Q: The target is a bacterial DUF4180 domain-containing protein: MTTETRHGIPVYACPAEGAPLRDGADALEVVGAALGAGAELVVLPVERLTGDFFRLRSGVAGEIAQKFVNYRLRLAVVGDIAGHLADSAPLRDFVRESNRGRQLWFLASPAELDERLRKTV

The starting nanobody, numbered sequentially along its chain, is: EVQLVESGGGVVQPGGSLRLSCAASGFTISNNFLYWYRQAAGIERELIASIFFGRLKYYVDSVKGRFTISRDNSENTMYLQMNSLRAEDTGLYYCATDVLYGGKDLNVWGQGTLVTVSS

A: Every gain, loss or lack of change described here, like every structure, is computed rather than measured.

Q: What does changing the binder's tyrosine 58 to glutamate do in CDR2?

A: By the model, this mutant is less likely to bind. Tyr58 rests against target Leu56, Arg57 and Pro90 and hydrogen-bonds to the Arg57 backbone. The mutant cannot be placed reliably, perhaps because glutamate cannot cover that patch as the ring does.

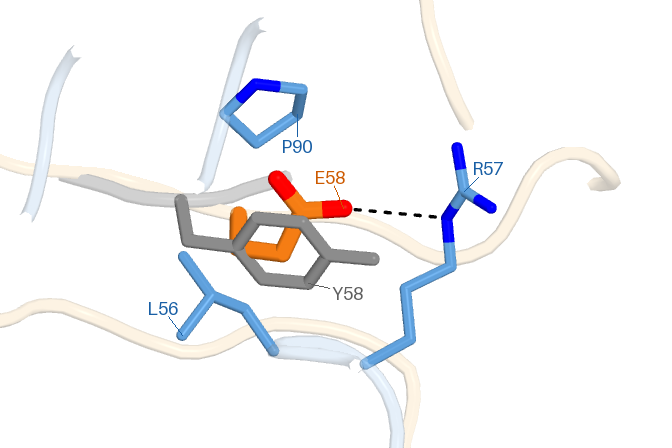
Tyrosine 58 to glutamate, with the old side chain gray, the new one orange, and target Leu56, Arg57 and Pro90 blue. These views use one predicted model apiece and draw its polar contacts as dashes; the description keeps to bonds found in a majority of the models.

Q: And the binder's leucine 56 to glycine, in the same loop?

A: The predicted chance of binding is about the same, so the parent stays. Leucine lies against target Asp93, Phe94 and Glu97, whereas glycine only grazes Glu97. A new contact between binder Phe53 and target Val69 may compensate.

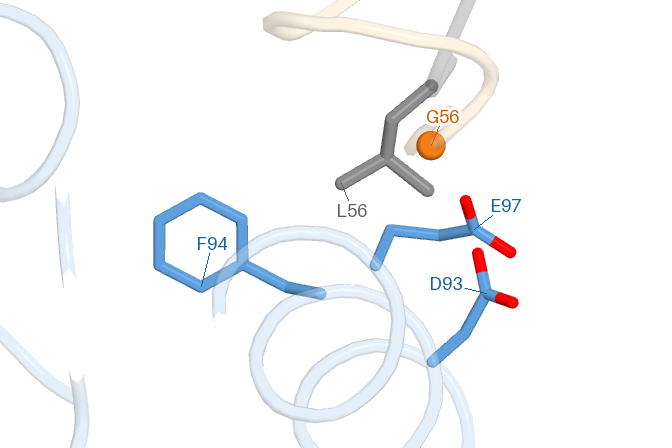
Leucine 56 to glycine, beside target Asp93, Phe94 and Glu97.

Q: What about asparagine 31 to aspartate in CDR1?

A: The model sees little difference, and asparagine is retained. A backbone hydrogen bond to target Gln66 gives way to faint contact with Gln66 and Val69, while binder Phe53 picks up target Phe94.

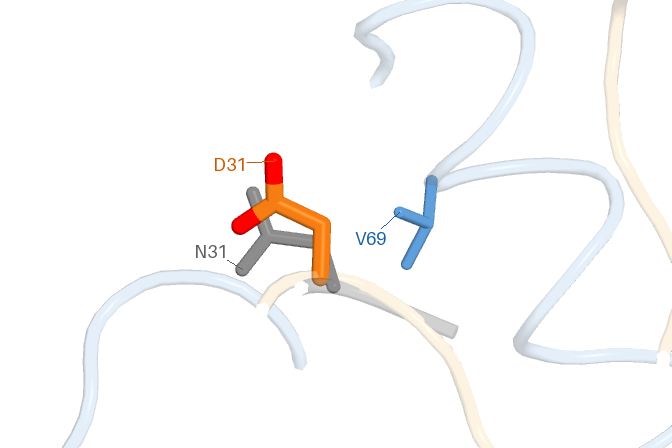
Asparagine 31 to aspartate, near target Val69.

Q: In CDR3, how does aspartate 98 to isoleucine fare?

A: It is less likely to bind, the model says. Aspartate forms a salt bridge with target Lys67, which nonpolar isoleucine cannot supply, and no dependable arrangement of the complex emerges.

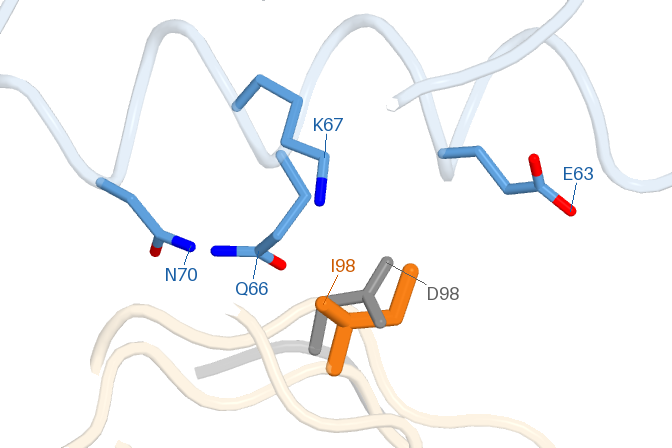
Aspartate 98 to isoleucine, with target Glu63, Gln66, Lys67 and Asn70.

Q: And aspartate 98 to tyrosine?

A: Binding is predicted to be about as likely as before, leaving the parent in place. Tyrosine gives up the salt bridge but leans on target Glu63 and Gln66, which may be an even trade.

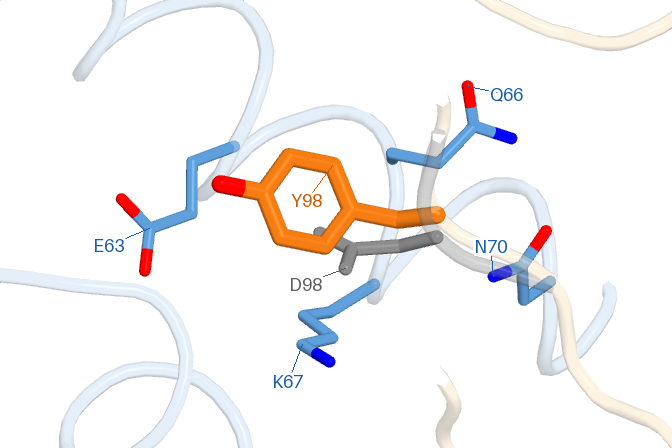
Aspartate 98 to tyrosine, with target Glu63, Gln66, Lys67 and Asn70.

Q: What of aspartate 98 to serine?

A: This mutant is far more likely to bind, by the model, and becomes the parent. In place of the salt bridge, serine hydrogen-bonds to target Lys67 and Asn70 and sits against Gln66, suggesting that a small hydroxyl group suits this polar helix surface. Binder Asp105 also gains a hydrogen bond to Asn70 and binder Phe53 meets target Phe94, although binder Arg55 now approaches the similarly charged target Arg100.

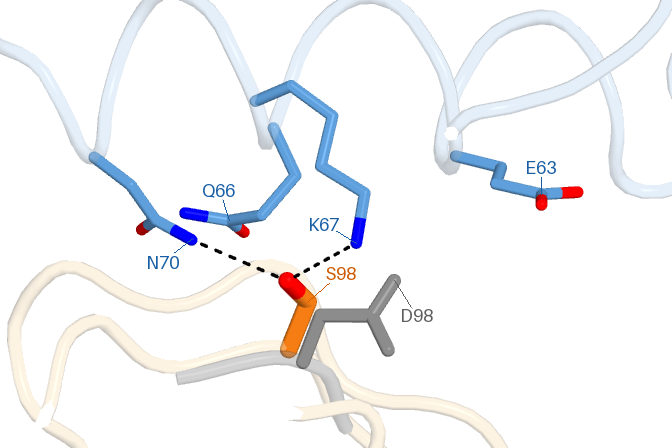
Aspartate 98 to serine, with target Glu63, Gln66, Lys67 and Asn70.

Q: Next door, what does valine 99 to proline do?

A: It makes binding much less likely in the model. Valine only brushes target Asn70, and the mutant has no trustworthy placement, so contacts explain little. Proline's rigid backbone may distort the loop carrying Ser98.

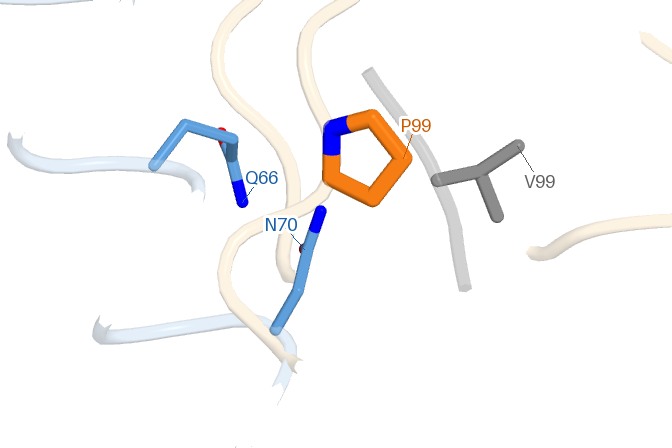
Valine 99 to proline, overlaid on the parent's pose, near target Gln66 and Asn70.

Q: Back in CDR2, what about phenylalanine 53 to arginine?

A: The predicted likelihood of binding falls sharply. The ring nestles against target Phe94, Glu97, Ser98 and Leu104, while arginine scarcely reaches Gln103. Binder Phe52 trades target Phe94 for Val69, binder Leu56 leaves target Asp93, and binder Tyr58 loses its hydrogen bond. New CDR1 contacts with target Gln66 apparently cannot compensate.

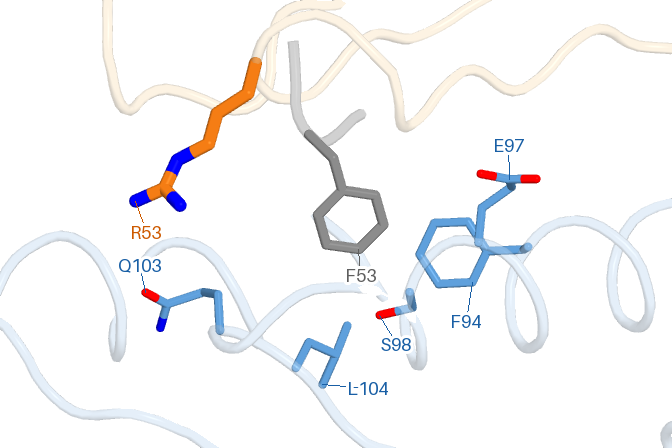
Phenylalanine 53 to arginine, among target Phe94, Glu97, Ser98, Gln103 and Leu104.

Q: And phenylalanine 53 to lysine?

A: This too is far less likely to bind, by the model. Lysine finds no lasting partner, Phe52 again leaves target Phe94, and binder Ser98 loses a hydrogen bond to target Asn70. Both substitutions suggest that this patch prefers a hydrophobic ring to a flexible, positive side chain.

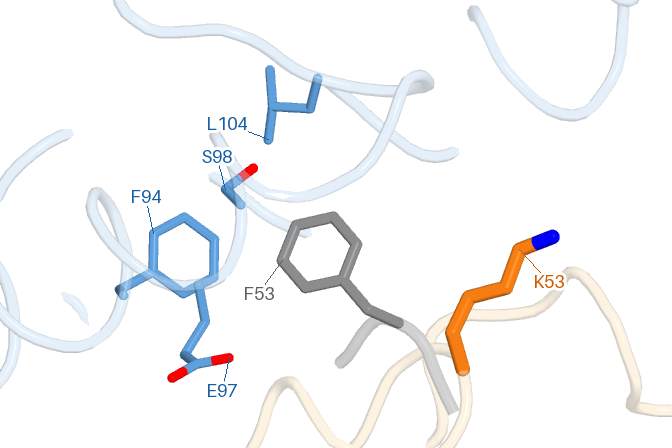
Phenylalanine 53 to lysine, among target Phe94, Glu97, Ser98 and Leu104.

Q: How does arginine 55 to glycine, also in CDR2, turn out?

A: The model rates it less likely to bind. Glycine removes the possible repulsion from target Arg100, but also the salt bridge to target Glu97, and binder Phe53 slips off target Phe94. These losses seem to outweigh both that relief and new CDR1 contacts with target Glu63 and Gln66.

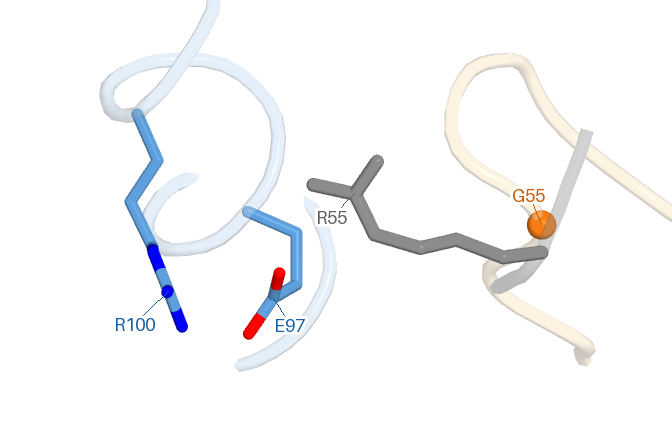
Arginine 55 to glycine, beside target Glu97 and Arg100.

Q: What happens with asparagine 32 to histidine in CDR1?

A: Binding becomes much less likely, according to the model. Asparagine skims target Gln66, and histidine skims Gln66 and Asn70, so the cause may be indirect. Binder Phe53 moves from target Phe94 and Ser98 to Val69 and Gln103, and Tyr58 loses its hydrogen bond to the backbone of target Arg57.

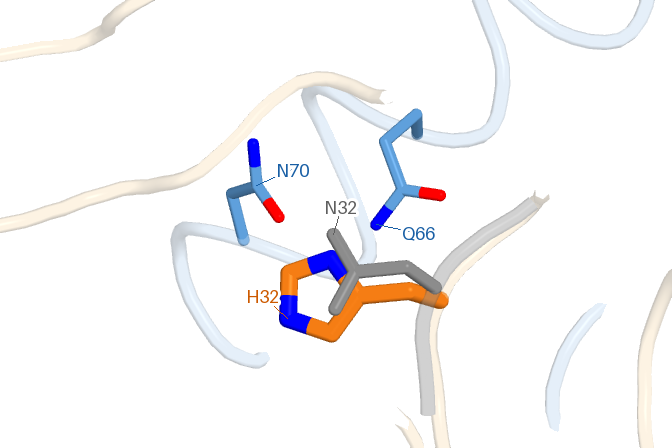
Asparagine 32 to histidine, near target Gln66 and Asn70.

Q: And aspartate 105 to glutamine in CDR3?

A: The modelled chance of binding drops steeply. Aspartate lies against target Leu28, Lys67 and Tyr71, with a salt bridge to Lys67 and a hydrogen bond to Asn70. The mutant settles into no convincing position, plausibly because glutamine is longer and uncharged.

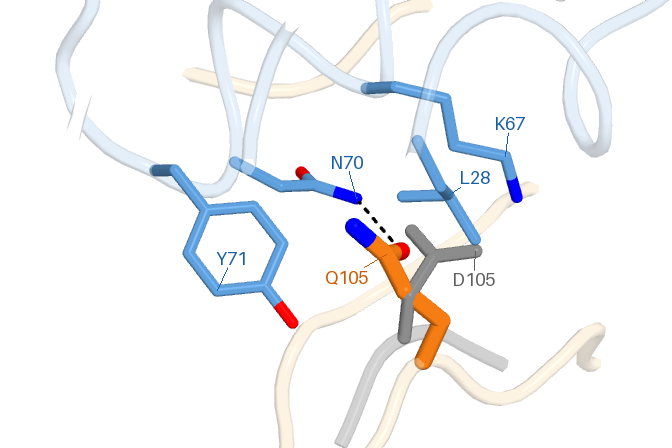
Aspartate 105 to glutamine, with target Leu28, Lys67, Asn70 and Tyr71.

Q: What does asparagine 32 to leucine do?

A: The model finds it more likely to bind, and it joins Ser98 in the parent. Like histidine, leucine only lightly touches target Gln66 and Asn70, so its own contacts do not explain the gain. Binder Ser98 adds a backbone hydrogen bond to Asn70, while Asp105 loses its hydrogen bond to that residue.

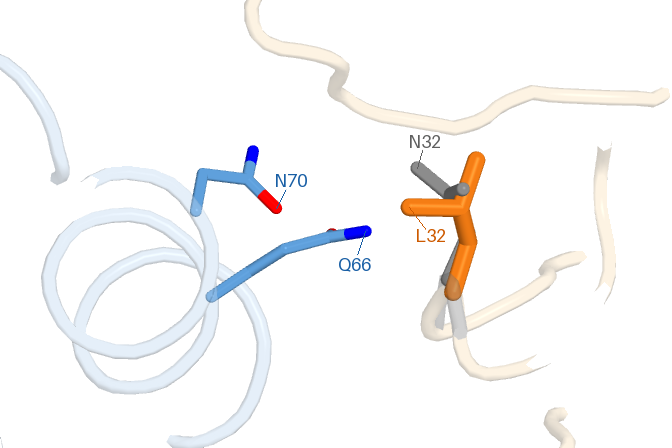
Asparagine 32 to leucine, near target Gln66 and Asn70.

Q: How about tyrosine 58 to lysine?

A: That mutant is predicted to be far less likely to bind. Its placement is uncertain without the ring that covers target Leu56, Arg57 and Pro90. Since both charges fare poorly here, the aromatic shape and its hydrogen bond probably matter.

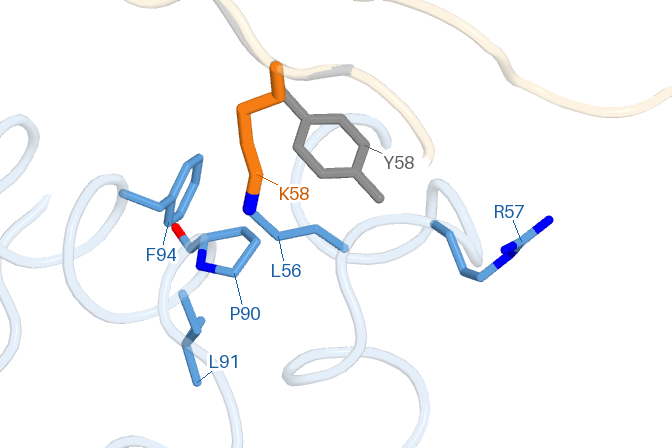
Tyrosine 58 to lysine, overlaid on the parent's pose, with target Leu56, Arg57, Pro90, Leu91 and Phe94.

Q: And tyrosine 35 to proline, at the end of CDR1?

A: By the model, binding is more likely, and this substitution is carried forward too. Tyrosine hydrogen-bonds to target Gln66 and the Gly62 backbone, whereas proline makes no consistent contact. The benefit may come from its neighbors: Leu32 now settles against target Ala65 and Val69, and Phe33 shifts its packing from target Ala65 and Gln66 to Glu63.

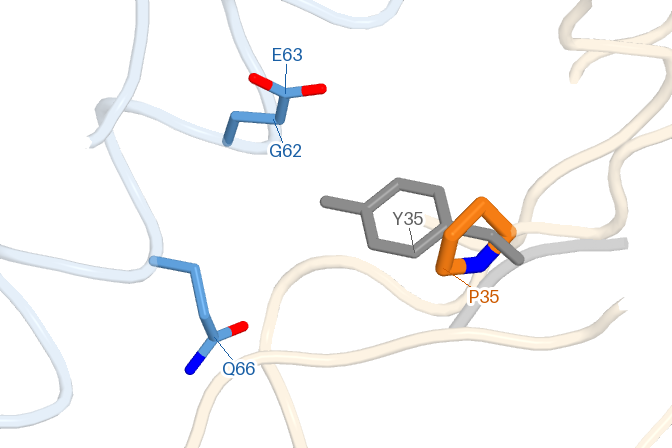
Tyrosine 35 to proline, beside target Gly62, Glu63 and Gln66.

Q: What comes of the binder's serine 98 to asparagine?

A: It is much less likely to bind in the prediction. Serine's hydrogen bonds to target Lys67 and Asn70 give way to a glancing contact with Asn70. The binder shifts, pulling Leu32 off target Ala65 and Val69 and Phe33 off Glu63. Asparagine is polar but may lack the geometry for those bonds.

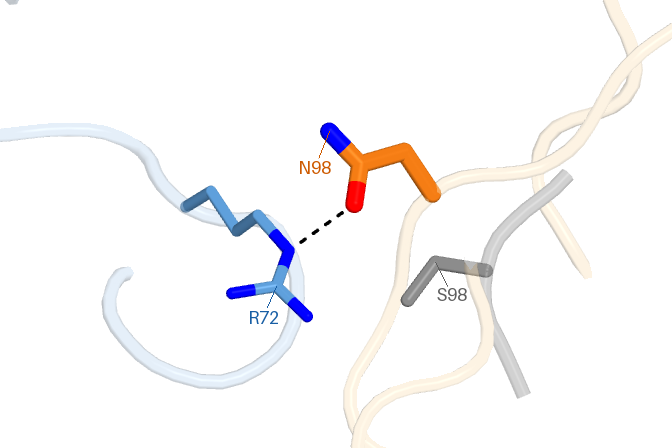
Serine 98 to asparagine, with the parent overlaid on the mutant's pose, near target Arg72.

Q: And the binder's leucine 56 to valine?

A: The model makes this one less likely to bind. The shorter side chain keeps target Glu97 but no longer reaches Asp93 or Phe94. Glycine is tolerated in the starting design, so lost reach may not be the whole story; valine's branching or the changed parent could matter.

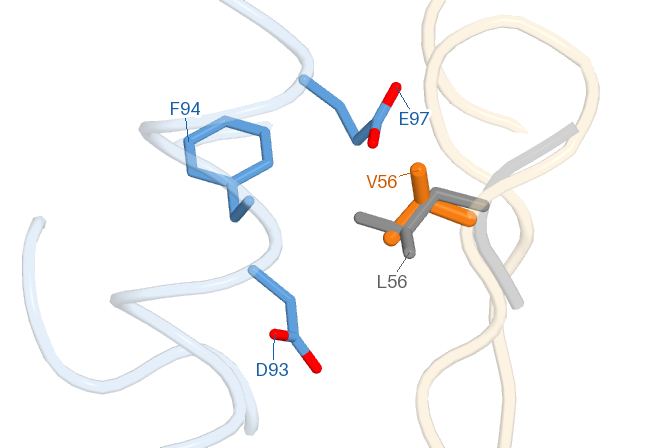
Leucine 56 to valine, beside target Asp93, Phe94 and Glu97.

Q: Which design comes out best overall?

A: It combines aspartate 98 to serine, asparagine 32 to leucine and tyrosine 35 to proline. The model is confident in its interface and finds it far more likely to bind than the starting nanobody.

Its sequence is: EVQLVESGGGVVQPGGSLRLSCAASGFTISNLFLPWYRQAAGIERELIASIFFGRLKYYVDSVKGRFTISRDNSENTMYLQMNSLRAEDTGLYYCATSVLYGGKDLNVWGQGTLVTVSS

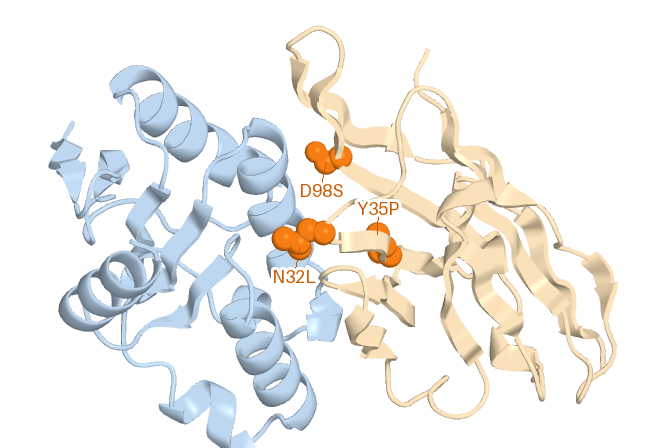
The final complex, with the target pale blue, the binder pale orange and the substituted side chains as orange spheres.

Q: What does this target want from a binder?

A: The predictions favor aromatic rings in CDR2, with Phe52 and Phe53 at target Phe94 and Tyr58 over target Leu56, Arg57 and Pro90. Binder Arg55 and Leu56 support them around target Glu97. In CDR3 they favor precise polar partners: Ser98 for target Lys67 and Asn70, and negatively charged Asp105 for Lys67. In CDR1 they favor hydrophobic Leu32 and Phe33 along the target helix bearing Gln66, apparently helped by Pro35.

They disfavor positive charge at binder position 53, either charge at 58, histidine at 32, glycine at 55, valine at 56, isoleucine or asparagine at 98, proline at 99 and glutamine at 105.